# Side-chain mutations in a minibinder against a Kazachstania YCII-related protein

A binder at this site has to cover a largely helical surface that mixes nonpolar and hydroxyl-bearing side chains with lysines and an arginine. The chemical problem is to shield the nonpolar groups from water while leaving the charged ones solvated or paired. The target is a YCII-related domain-containing protein from Kazachstania, possibly a single domain of it, and the binder is a helical minibinder of 76 residues.

Target sequence: MTEWCVVVMDKPGAERKKYGSLHVTGIKPIIKAGILLSGGQINDESNPPKAVGSHLQIRADTKQDVVEMLQNDPFSRYGVWDIDNAIIYRLDCVYRERLDLTL

Starting binder: MSERVIRAIKAGLSERQAEAIWRVIARALDLDGDEEDLEFFQEIVEEGDEEALRIFVSQLSEAELQRVLEIIERHR

Here is the predicted structure of the unmutated complex.
């Protein structure tokens, strides 16, 4: 099964914190299904860090499957993610460390 | 059972019911449960946002769903 890397930045004025619990809840089943293989918040370099986007590694057959998964996420529905400008590319992963969900 | 719970929530909740239900959800899903999260939950309940409700509710166990129904039924 093909793996994909995603970088999706937040839209200007995005209310990321408001929709955060809904987003985190929605990703739990896709983590358990082995579909979301890695993920995290992209931070800028300020102190304290400010969230500016999301990084994901997704197992999917096609790039369109990845786009549909992003479209179905609450962050897309509530205008957090700028999915039209998301960077999505294939990954041949040679190493990944398993970490527990810390949310 | 999740769909039954979603329909019951959409029929309307008091503020006290919404708070009690949110506490069940937040504990079950290991969420921070801060005041901003409660305010958001109250908003999705008031708007009848079924898609958002399904995301939260579908992650609950059968026991947790039953607890939610009890909160709805006993405070009506």
């Amino acid at each position: 099964m093909t793996e994909w890397c995603v970088v999706v930045m937040d839209k200007p004025g995005a209310e990321r914190k408001k929709y955060g619990s809904l987003h985190v809840t929605g990703i739990k089943p896709i983590i358990k299904a082995g579909i979301l293989l890695s993920g995290g918040q992209i931070n800028d370099e300020s102190n304290p860090p400010k969230a500016v986007g999301s990084h994901l590694q997704i197992r999917a057959d096609t790039k369109q499957d990845v786009v549909e998964m992003l479209q179905n996420d609450p962050f897309s529905r509530y205008g957090v993610w700028d999915i039209d400008n998301a960077i999505i590319y294939r990954l041949d992963c040679v190493y990944r460390e398993r970490l527990d969900l810390t949310l | 059972m999740s769909e039954r719970v979603i329909r019951a929530i959409k029929a309307g909740l008091s503020e006290r019911q919404a708070e009690a239900i949110w506490r069940v959800i937040a504990r079950a899903l290991d969420l921070d449960g801060d005041e901003e999260d409660l305010e958001f939950f109250q908003e999705i309940v008031e708007e009848g946002d079924e898609e958002a409700l399904r995301i939260f509710v579908s992650q609950l166990s059968e026991a947790e769903l039953q607890r939610v129904l009890e909160i709805i039924e006993r405070h009506r």

All structures and binding effects described here come from computational prediction, and none is a laboratory measurement.

In the starting model, the binder's third and fourth helices lie against target residues K17 to P29 and P74 to Y78. Binder L29, on the second helix, and the loop after it also meet the first stretch. Each candidate carries one mutation and is compared with the incumbent, the best design so far.

## Candidate 1: I44->F

Binder I44, on the third helix, has no steady contact with the target. Changing it to phenylalanine is predicted to loosen the binder's grip greatly. The variant has no reliable docked arrangement, and the starting design stays. No lost contact explains this, although the larger ring may disturb packing near the interface.

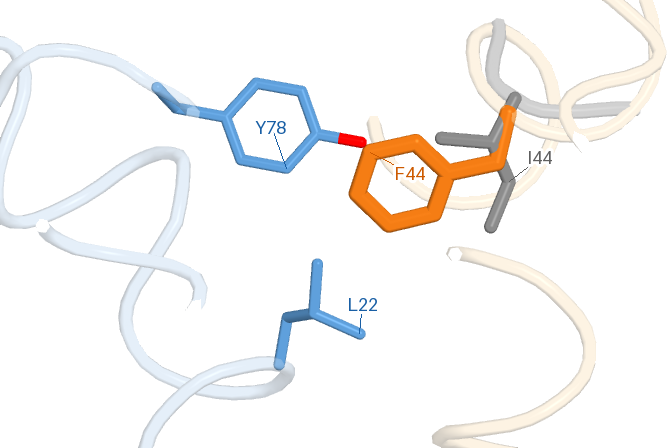
I44->F overlaid on the earlier pose near target L22 and Y78, with the old side chain gray, the new one orange and target residues blue. The close-ups each come from a single predicted structure, whose polar contacts are dashed; a bond that most other predictions lack is treated as absent in the text.

## Candidate 2: I55->H

Binder I55, on the fourth helix, rests against target L22, T25 and P74. If histidine is introduced, the predicted verdict is severe impairment. The complex cannot be modelled with confidence, and isoleucine is kept. A flat, polar imidazole is probably a poor substitute for a branched hydrocarbon among these mostly nonpolar neighbours.

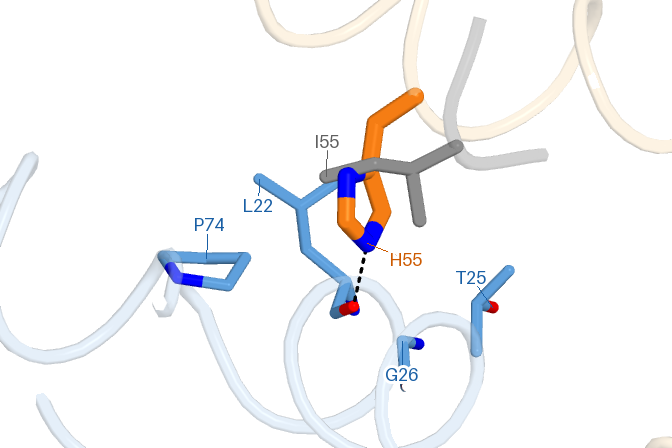
I55->H with target L22, T25, G26 and P74.

## Candidate 3: D30->G

Binder D30 lies in a loop and only grazes target L103. The computed effect of glycine here is a probable wash. G30 makes no persistent target contact, which suggests that the aspartate adds little to the interface. The mutation is not carried forward.

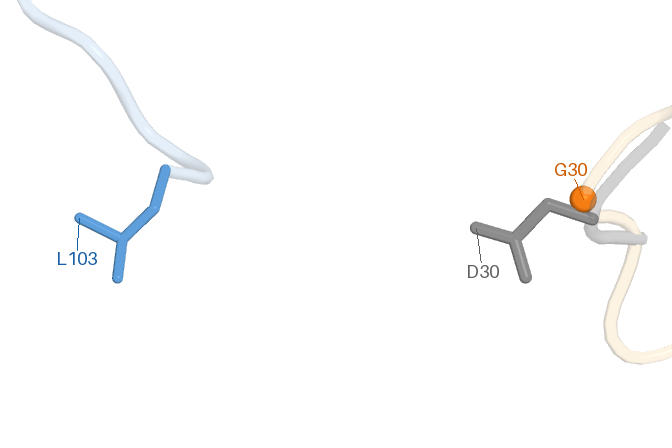
D30->G with target L103.

## Candidate 4: A52->Y

Binder A52, on the fourth helix, sets its methyl group against target L22. The tyrosine variant's predicted affinity falls sharply. No dependable pose emerges, and the incumbent stands. A broad, rigid ring may be hard to accommodate where the helix approaches the target so closely.

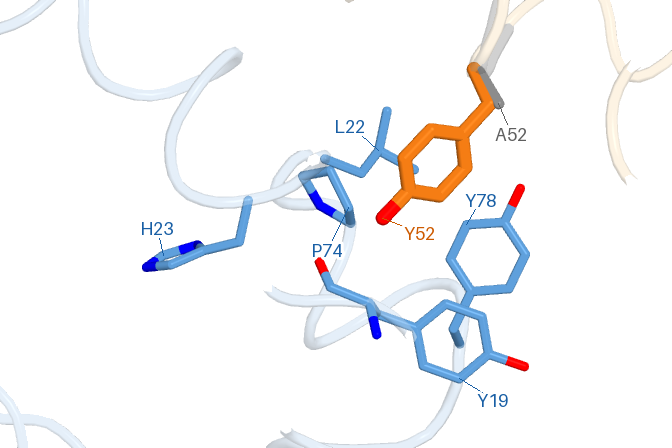
A52->Y overlaid on the earlier pose near target Y19, L22, H23, P74 and Y78.

## Candidate 5: F56->Y

Binder F56, on the fourth helix, covers target S21, L22 and T25. With tyrosine in its place, binding is expected to stay about level with the incumbent. Y56 retains L22 and T25 but not S21, and binder L29 loses its packing against target T25. The shared aromatic ring apparently preserves what matters most, while the hydroxyl brings no evident gain. Phenylalanine stays.

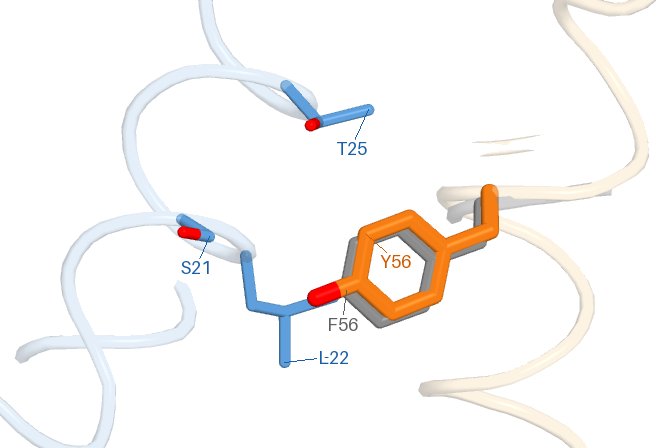
F56->Y with target S21, L22 and T25.

## Candidate 6: F40->Q

Binder F40, on the third helix, lies against target K18, Y19 and L22. For glutamine, the computed call is strongly unfavorable. Q40 still touches K18 and forms a hydrogen bond to its backbone, but it leaves Y19 and L22, and binder L29 again loses target T25. The new polar bond seems a poor exchange for the ring's nonpolar coverage, and F40 is retained.

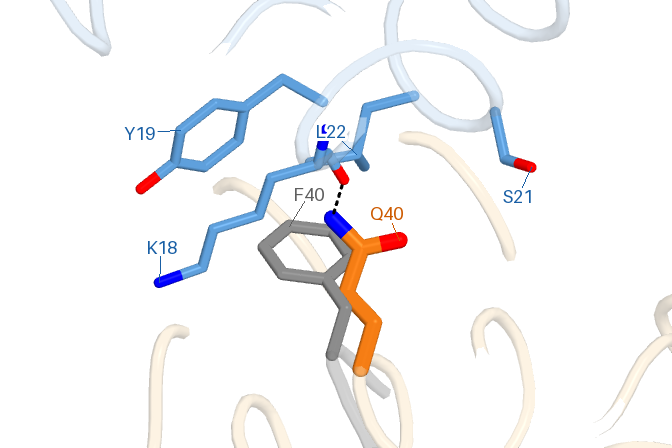
F40->Q with target K18, Y19, S21 and L22.

## Candidate 7: Q59->N

Binder Q59, further along the fourth helix, touches target T25 and P29. Shortening it to asparagine is predicted to tighten the grip greatly, and this candidate becomes the incumbent. N59 touches the same residues, while binder L29 adds packing against target K28. An amide shorter by one methylene may let this end of the interface settle more closely, though the contacts hardly account for so large a gain.

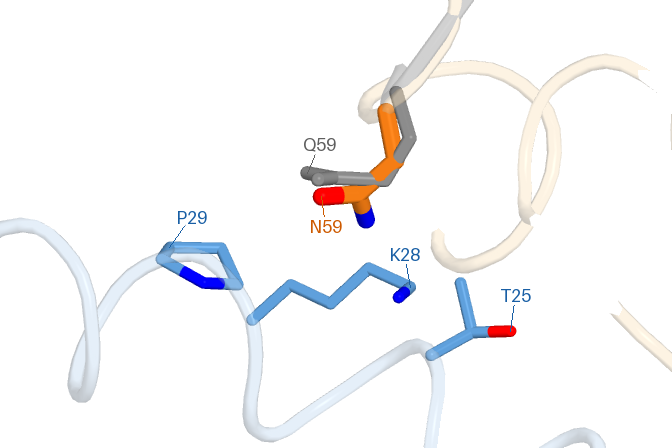
Q59->N with target T25, K28 and P29.

## Candidate 8: A52->K

In the incumbent, which now carries N59, binder A52 contacts target L22. If lysine is introduced, the predicted verdict is a clear improvement, and K52 is carried forward. It keeps L22 and also reaches target Y78. Its slender, flexible chain can plausibly lie along both while leaving the amine in water.

The surrounding contacts shift as well. Binder L31 gains target V24, and binder E51 forms a hydrogen bond to target Y78. Binder D37 trades its hydrogen bond to target S21 for a salt bridge with target K17, while binder D49 loses its bonds to target R77 and Y78. The gain may owe something to this wider rearrangement.

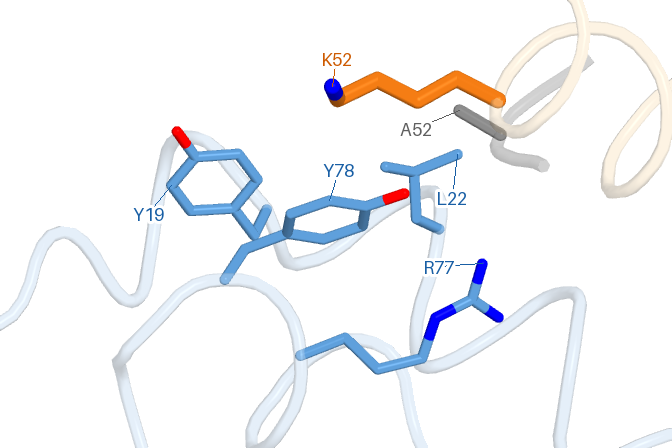
A52->K with target Y19, L22, R77 and Y78.

## Candidate 9: K52->M

Binder K52 now spans target L22 and Y78. The computed effect of methionine is a probable large impairment. The variant cannot be placed reliably on the target, so lysine remains. Methionine is also long and unbranched, which suggests that reach and nonpolar surface alone do not explain the benefit of lysine.

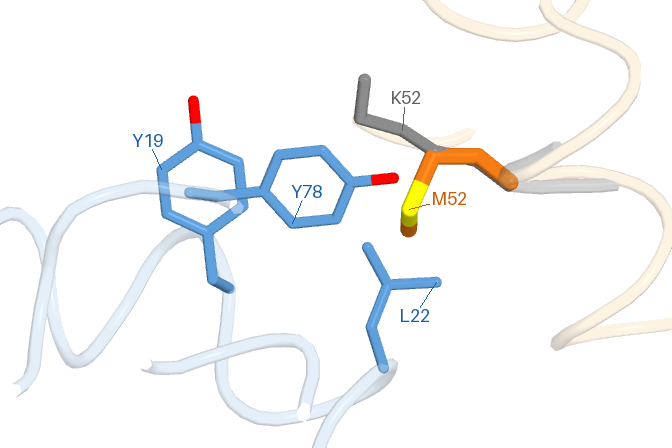
K52->M overlaid on the earlier pose near target Y19, L22 and Y78.

## Candidate 10: E51->D

Binder E51, on the fourth helix, lies against target R77, forms a salt bridge with it and accepts a hydrogen bond from target Y78. The aspartate variant's predicted affinity is roughly maintained. The shorter D51 gives up these interactions and only brushes Y78, so they appear dispensable, perhaps because water competes for them. The incumbent keeps E51.

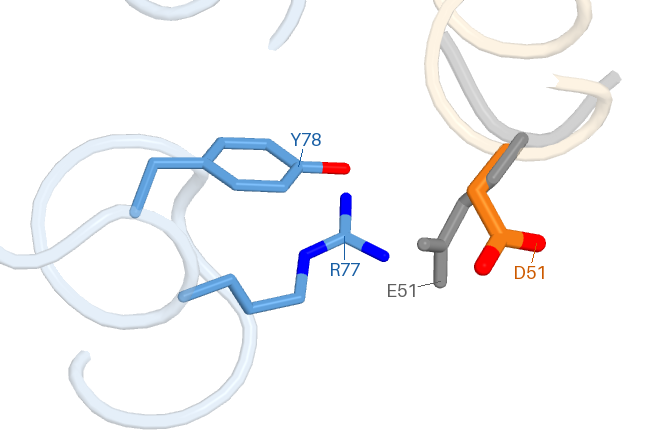
E51->D with target R77 and Y78.

## Candidate 11: K52->Q

Glutamine replaces binder K52, the lysine lying against target L22 and Y78. Binding is expected to drop far below that of the incumbent. No trustworthy complex results, and K52 stays. Since neither methionine nor glutamine substitutes for it, the charged amine may matter, although it has no modelled salt bridge with the target. Alanine does support a pose, so the inference is that a larger side chain here must meet narrow requirements.

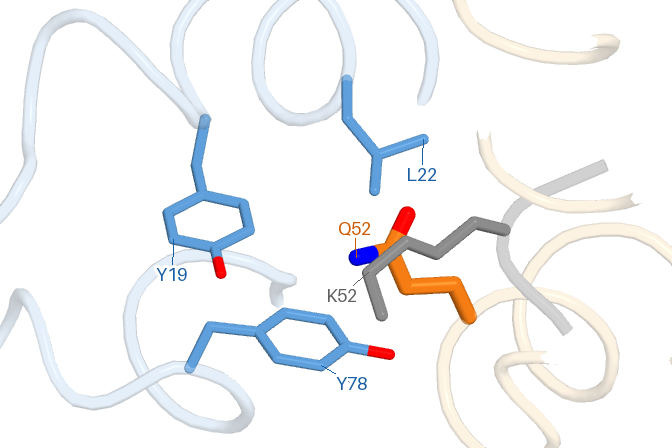
K52->Q with target Y19, L22 and Y78.

## Candidate 12: E36->Q

Binder E36, on the third helix, pairs with target K17 in the starting design but only skims K17 and K18 in the incumbent. For glutamine, the computed call is neutral. Q36 rests against K17, and the mutation is not adopted. The charge may be redundant because binder D34 and D37 already pair with that lysine.

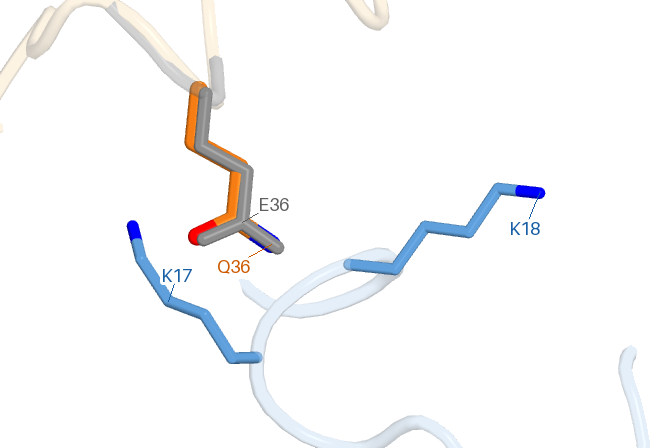
E36->Q with target K17 and K18.

## Candidate 13: F56->I

The ring of binder F56 sits over target S21, L22 and T25. Exchanging it for isoleucine is predicted to loosen the grip severely. The docking becomes uncertain, and F56 is kept. Given that tyrosine is tolerated, hydrophobicity alone seems insufficient, and the position probably needs the breadth of a ring.

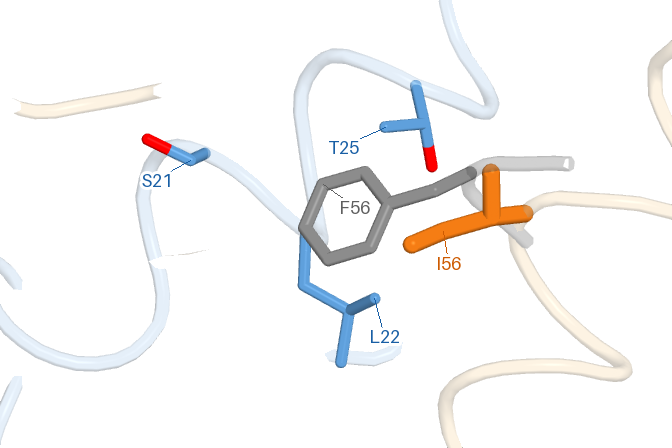
F56->I with target S21, L22 and T25.

## Candidate 14: E43->W

Binder E43, on the third helix, forms a salt bridge with target K18. If tryptophan is introduced, the predicted verdict is heavy impairment. No convincing pose is found, and glutamate remains. The mutation both removes a charge partner and adds a bulky indole, and either could be responsible.

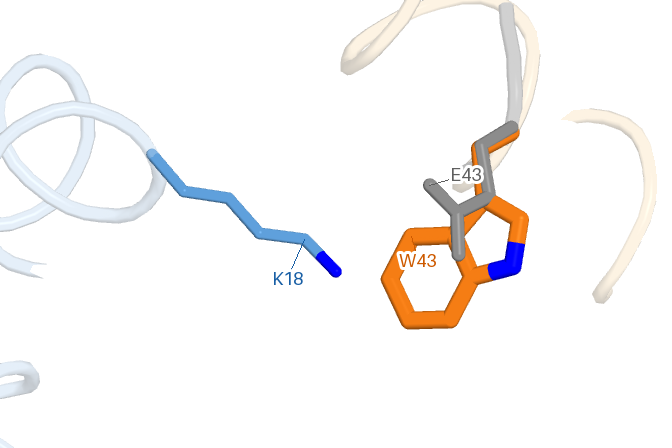
E43->W overlaid on the earlier pose near target K18.

## Candidate 15: F56->T

Threonine replaces binder F56 and its aromatic contact with target S21, L22 and T25. The computed effect is a probable large impairment. The binder finds no well-defined position on the target, and the incumbent stands. Like isoleucine, threonine is branched at the beta carbon and has no ring, which supports the view that an aromatic face is needed.

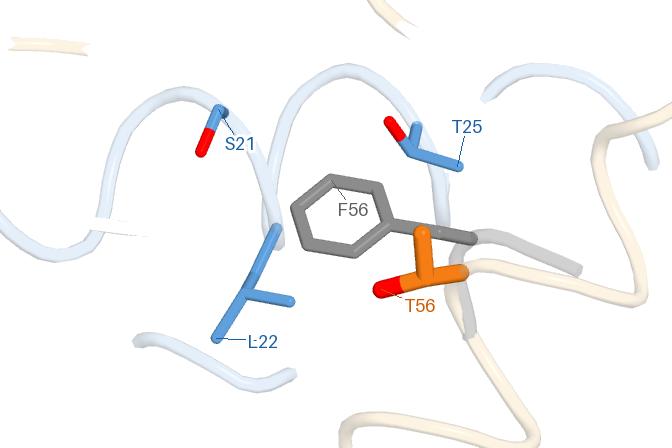
F56->T overlaid on the earlier pose near target S21, L22 and T25.

## Candidate 16: L31->T

Binder L31 extends from the loop onto target S21 and V24. The threonine variant's predicted affinity decreases steeply, so leucine is retained. T31 has no lasting target contact. Binder L29 picks up target V24, but binder E43 loses its salt bridge to target K18 and binder F56 loses target T25. Leucine's nonpolar reach may help seat the binder well beyond the loop.

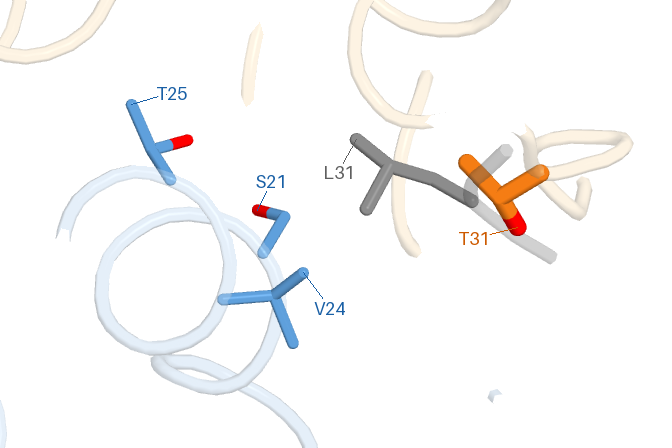
L31->T with target S21, V24 and T25.

## Candidate 17: L31->N

Asparagine replaces binder L31, which contacts target S21 and V24. Binding is expected to fall well below that of the incumbent, which is unchanged. N31 makes only a glancing contact with target L103. Binder A28 gains a backbone hydrogen bond to target K28, but the bridge from binder E43 to target K18 is lost again. Asparagine branches much as leucine does, so nonpolar character is the likely requirement.

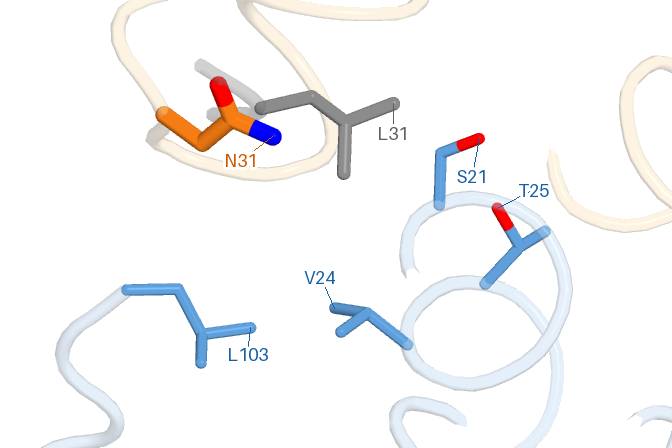
L31->N with target S21, V24, T25 and L103.

## Candidate 18: E43->Y

Tyrosine replaces binder E43, the salt-bridge partner of target K18. The computed call is strongly unfavorable. The bound arrangement is unresolved, and E43 stays. As with tryptophan, lost charge cannot be separated from added bulk, but a hydroxyl on the ring is apparently no remedy.

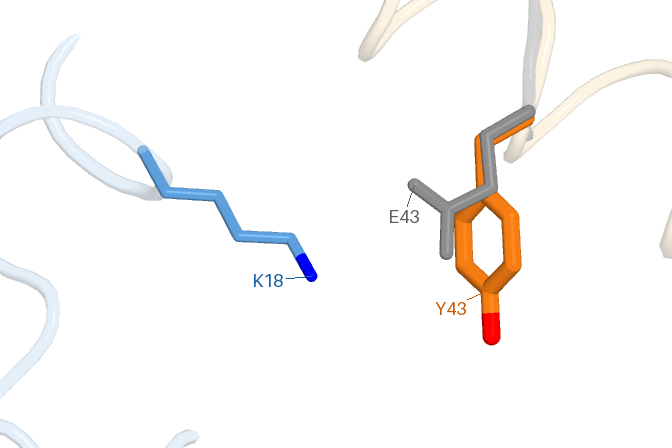
E43->Y overlaid on the earlier pose near target K18.

## Candidate 19: F40->R

Binder F40 shields parts of target K18, Y19 and L22. Changing it to arginine is predicted to weaken the grip greatly. The model yields no credible pose, and phenylalanine is kept. Together with glutamine, this suggests that a polar side chain cannot replace the nonpolar ring. Arginine may also be repelled by target K17 and K18.

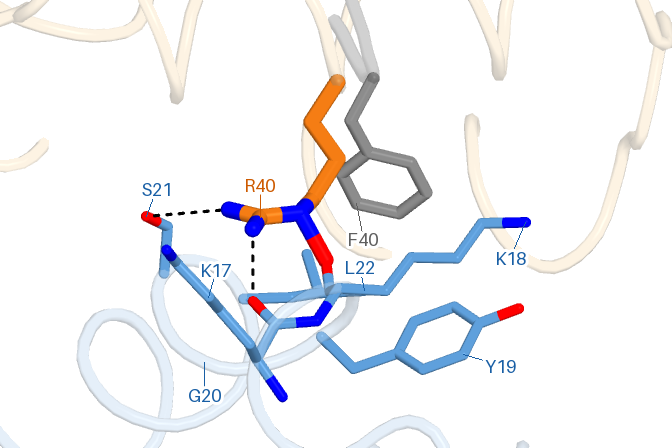
F40->R with target K17, K18, Y19, G20, S21 and L22.

## The resulting design

The best design carries Q59->N and A52->K. It is predicted to bind far better than the starting design, and its interface is modelled with confidence.

Final binder: MSERVIRAIKAGLSERQAEAIWRVIARALDLDGDEEDLEFFQEIVEEGDEEKLRIFVSNLSEAELQRVLEIIERHR

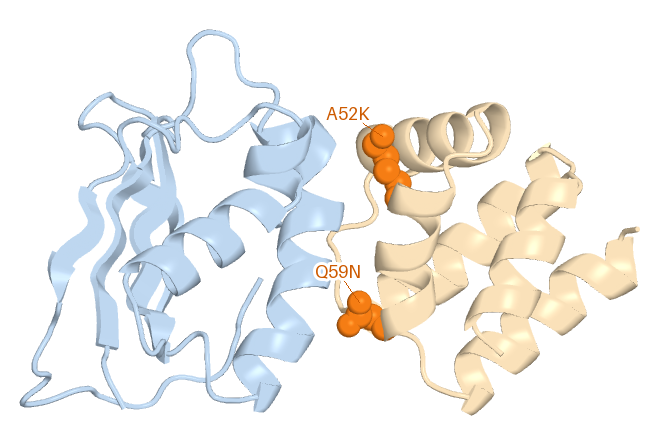
The whole final complex, with the target pale blue, the binder pale orange and the side chains that differ from the start as orange spheres.

## What this target wants from a binder

The predictions favor close nonpolar coverage of target L22 and its neighbours. Binder position 40 suits phenylalanine, which spans target K18, Y19 and L22. Position 56 suits an aromatic ring, phenylalanine or tyrosine, over target L22 and T25, with isoleucine beside it at 55. Leucine at 31 covers target S21 and V24. Binder L29, never mutated, adds packing on target T25 and K28 and a backbone hydrogen bond to K28.

Around this centre, the models prefer asparagine to glutamine at binder position 59, next to target T25. At 52 they favor lysine, lying along target L22 and Y78, with alanine a weaker option. Acidic side chains face the target's lysines, binder D34 and D37 at K17 and binder E43 at K18. Binder positions 30, 36 and 51 each tolerate the one substitution tried, so a modelled salt bridge is not necessarily an important one.

The predictions argue against polar replacements at binder positions 31, 40 and 55, and against small or branched side chains in place of the ring at 56. They also disfavor aromatic bulk at 43, 44 and 52, and methionine or glutamine in place of K52.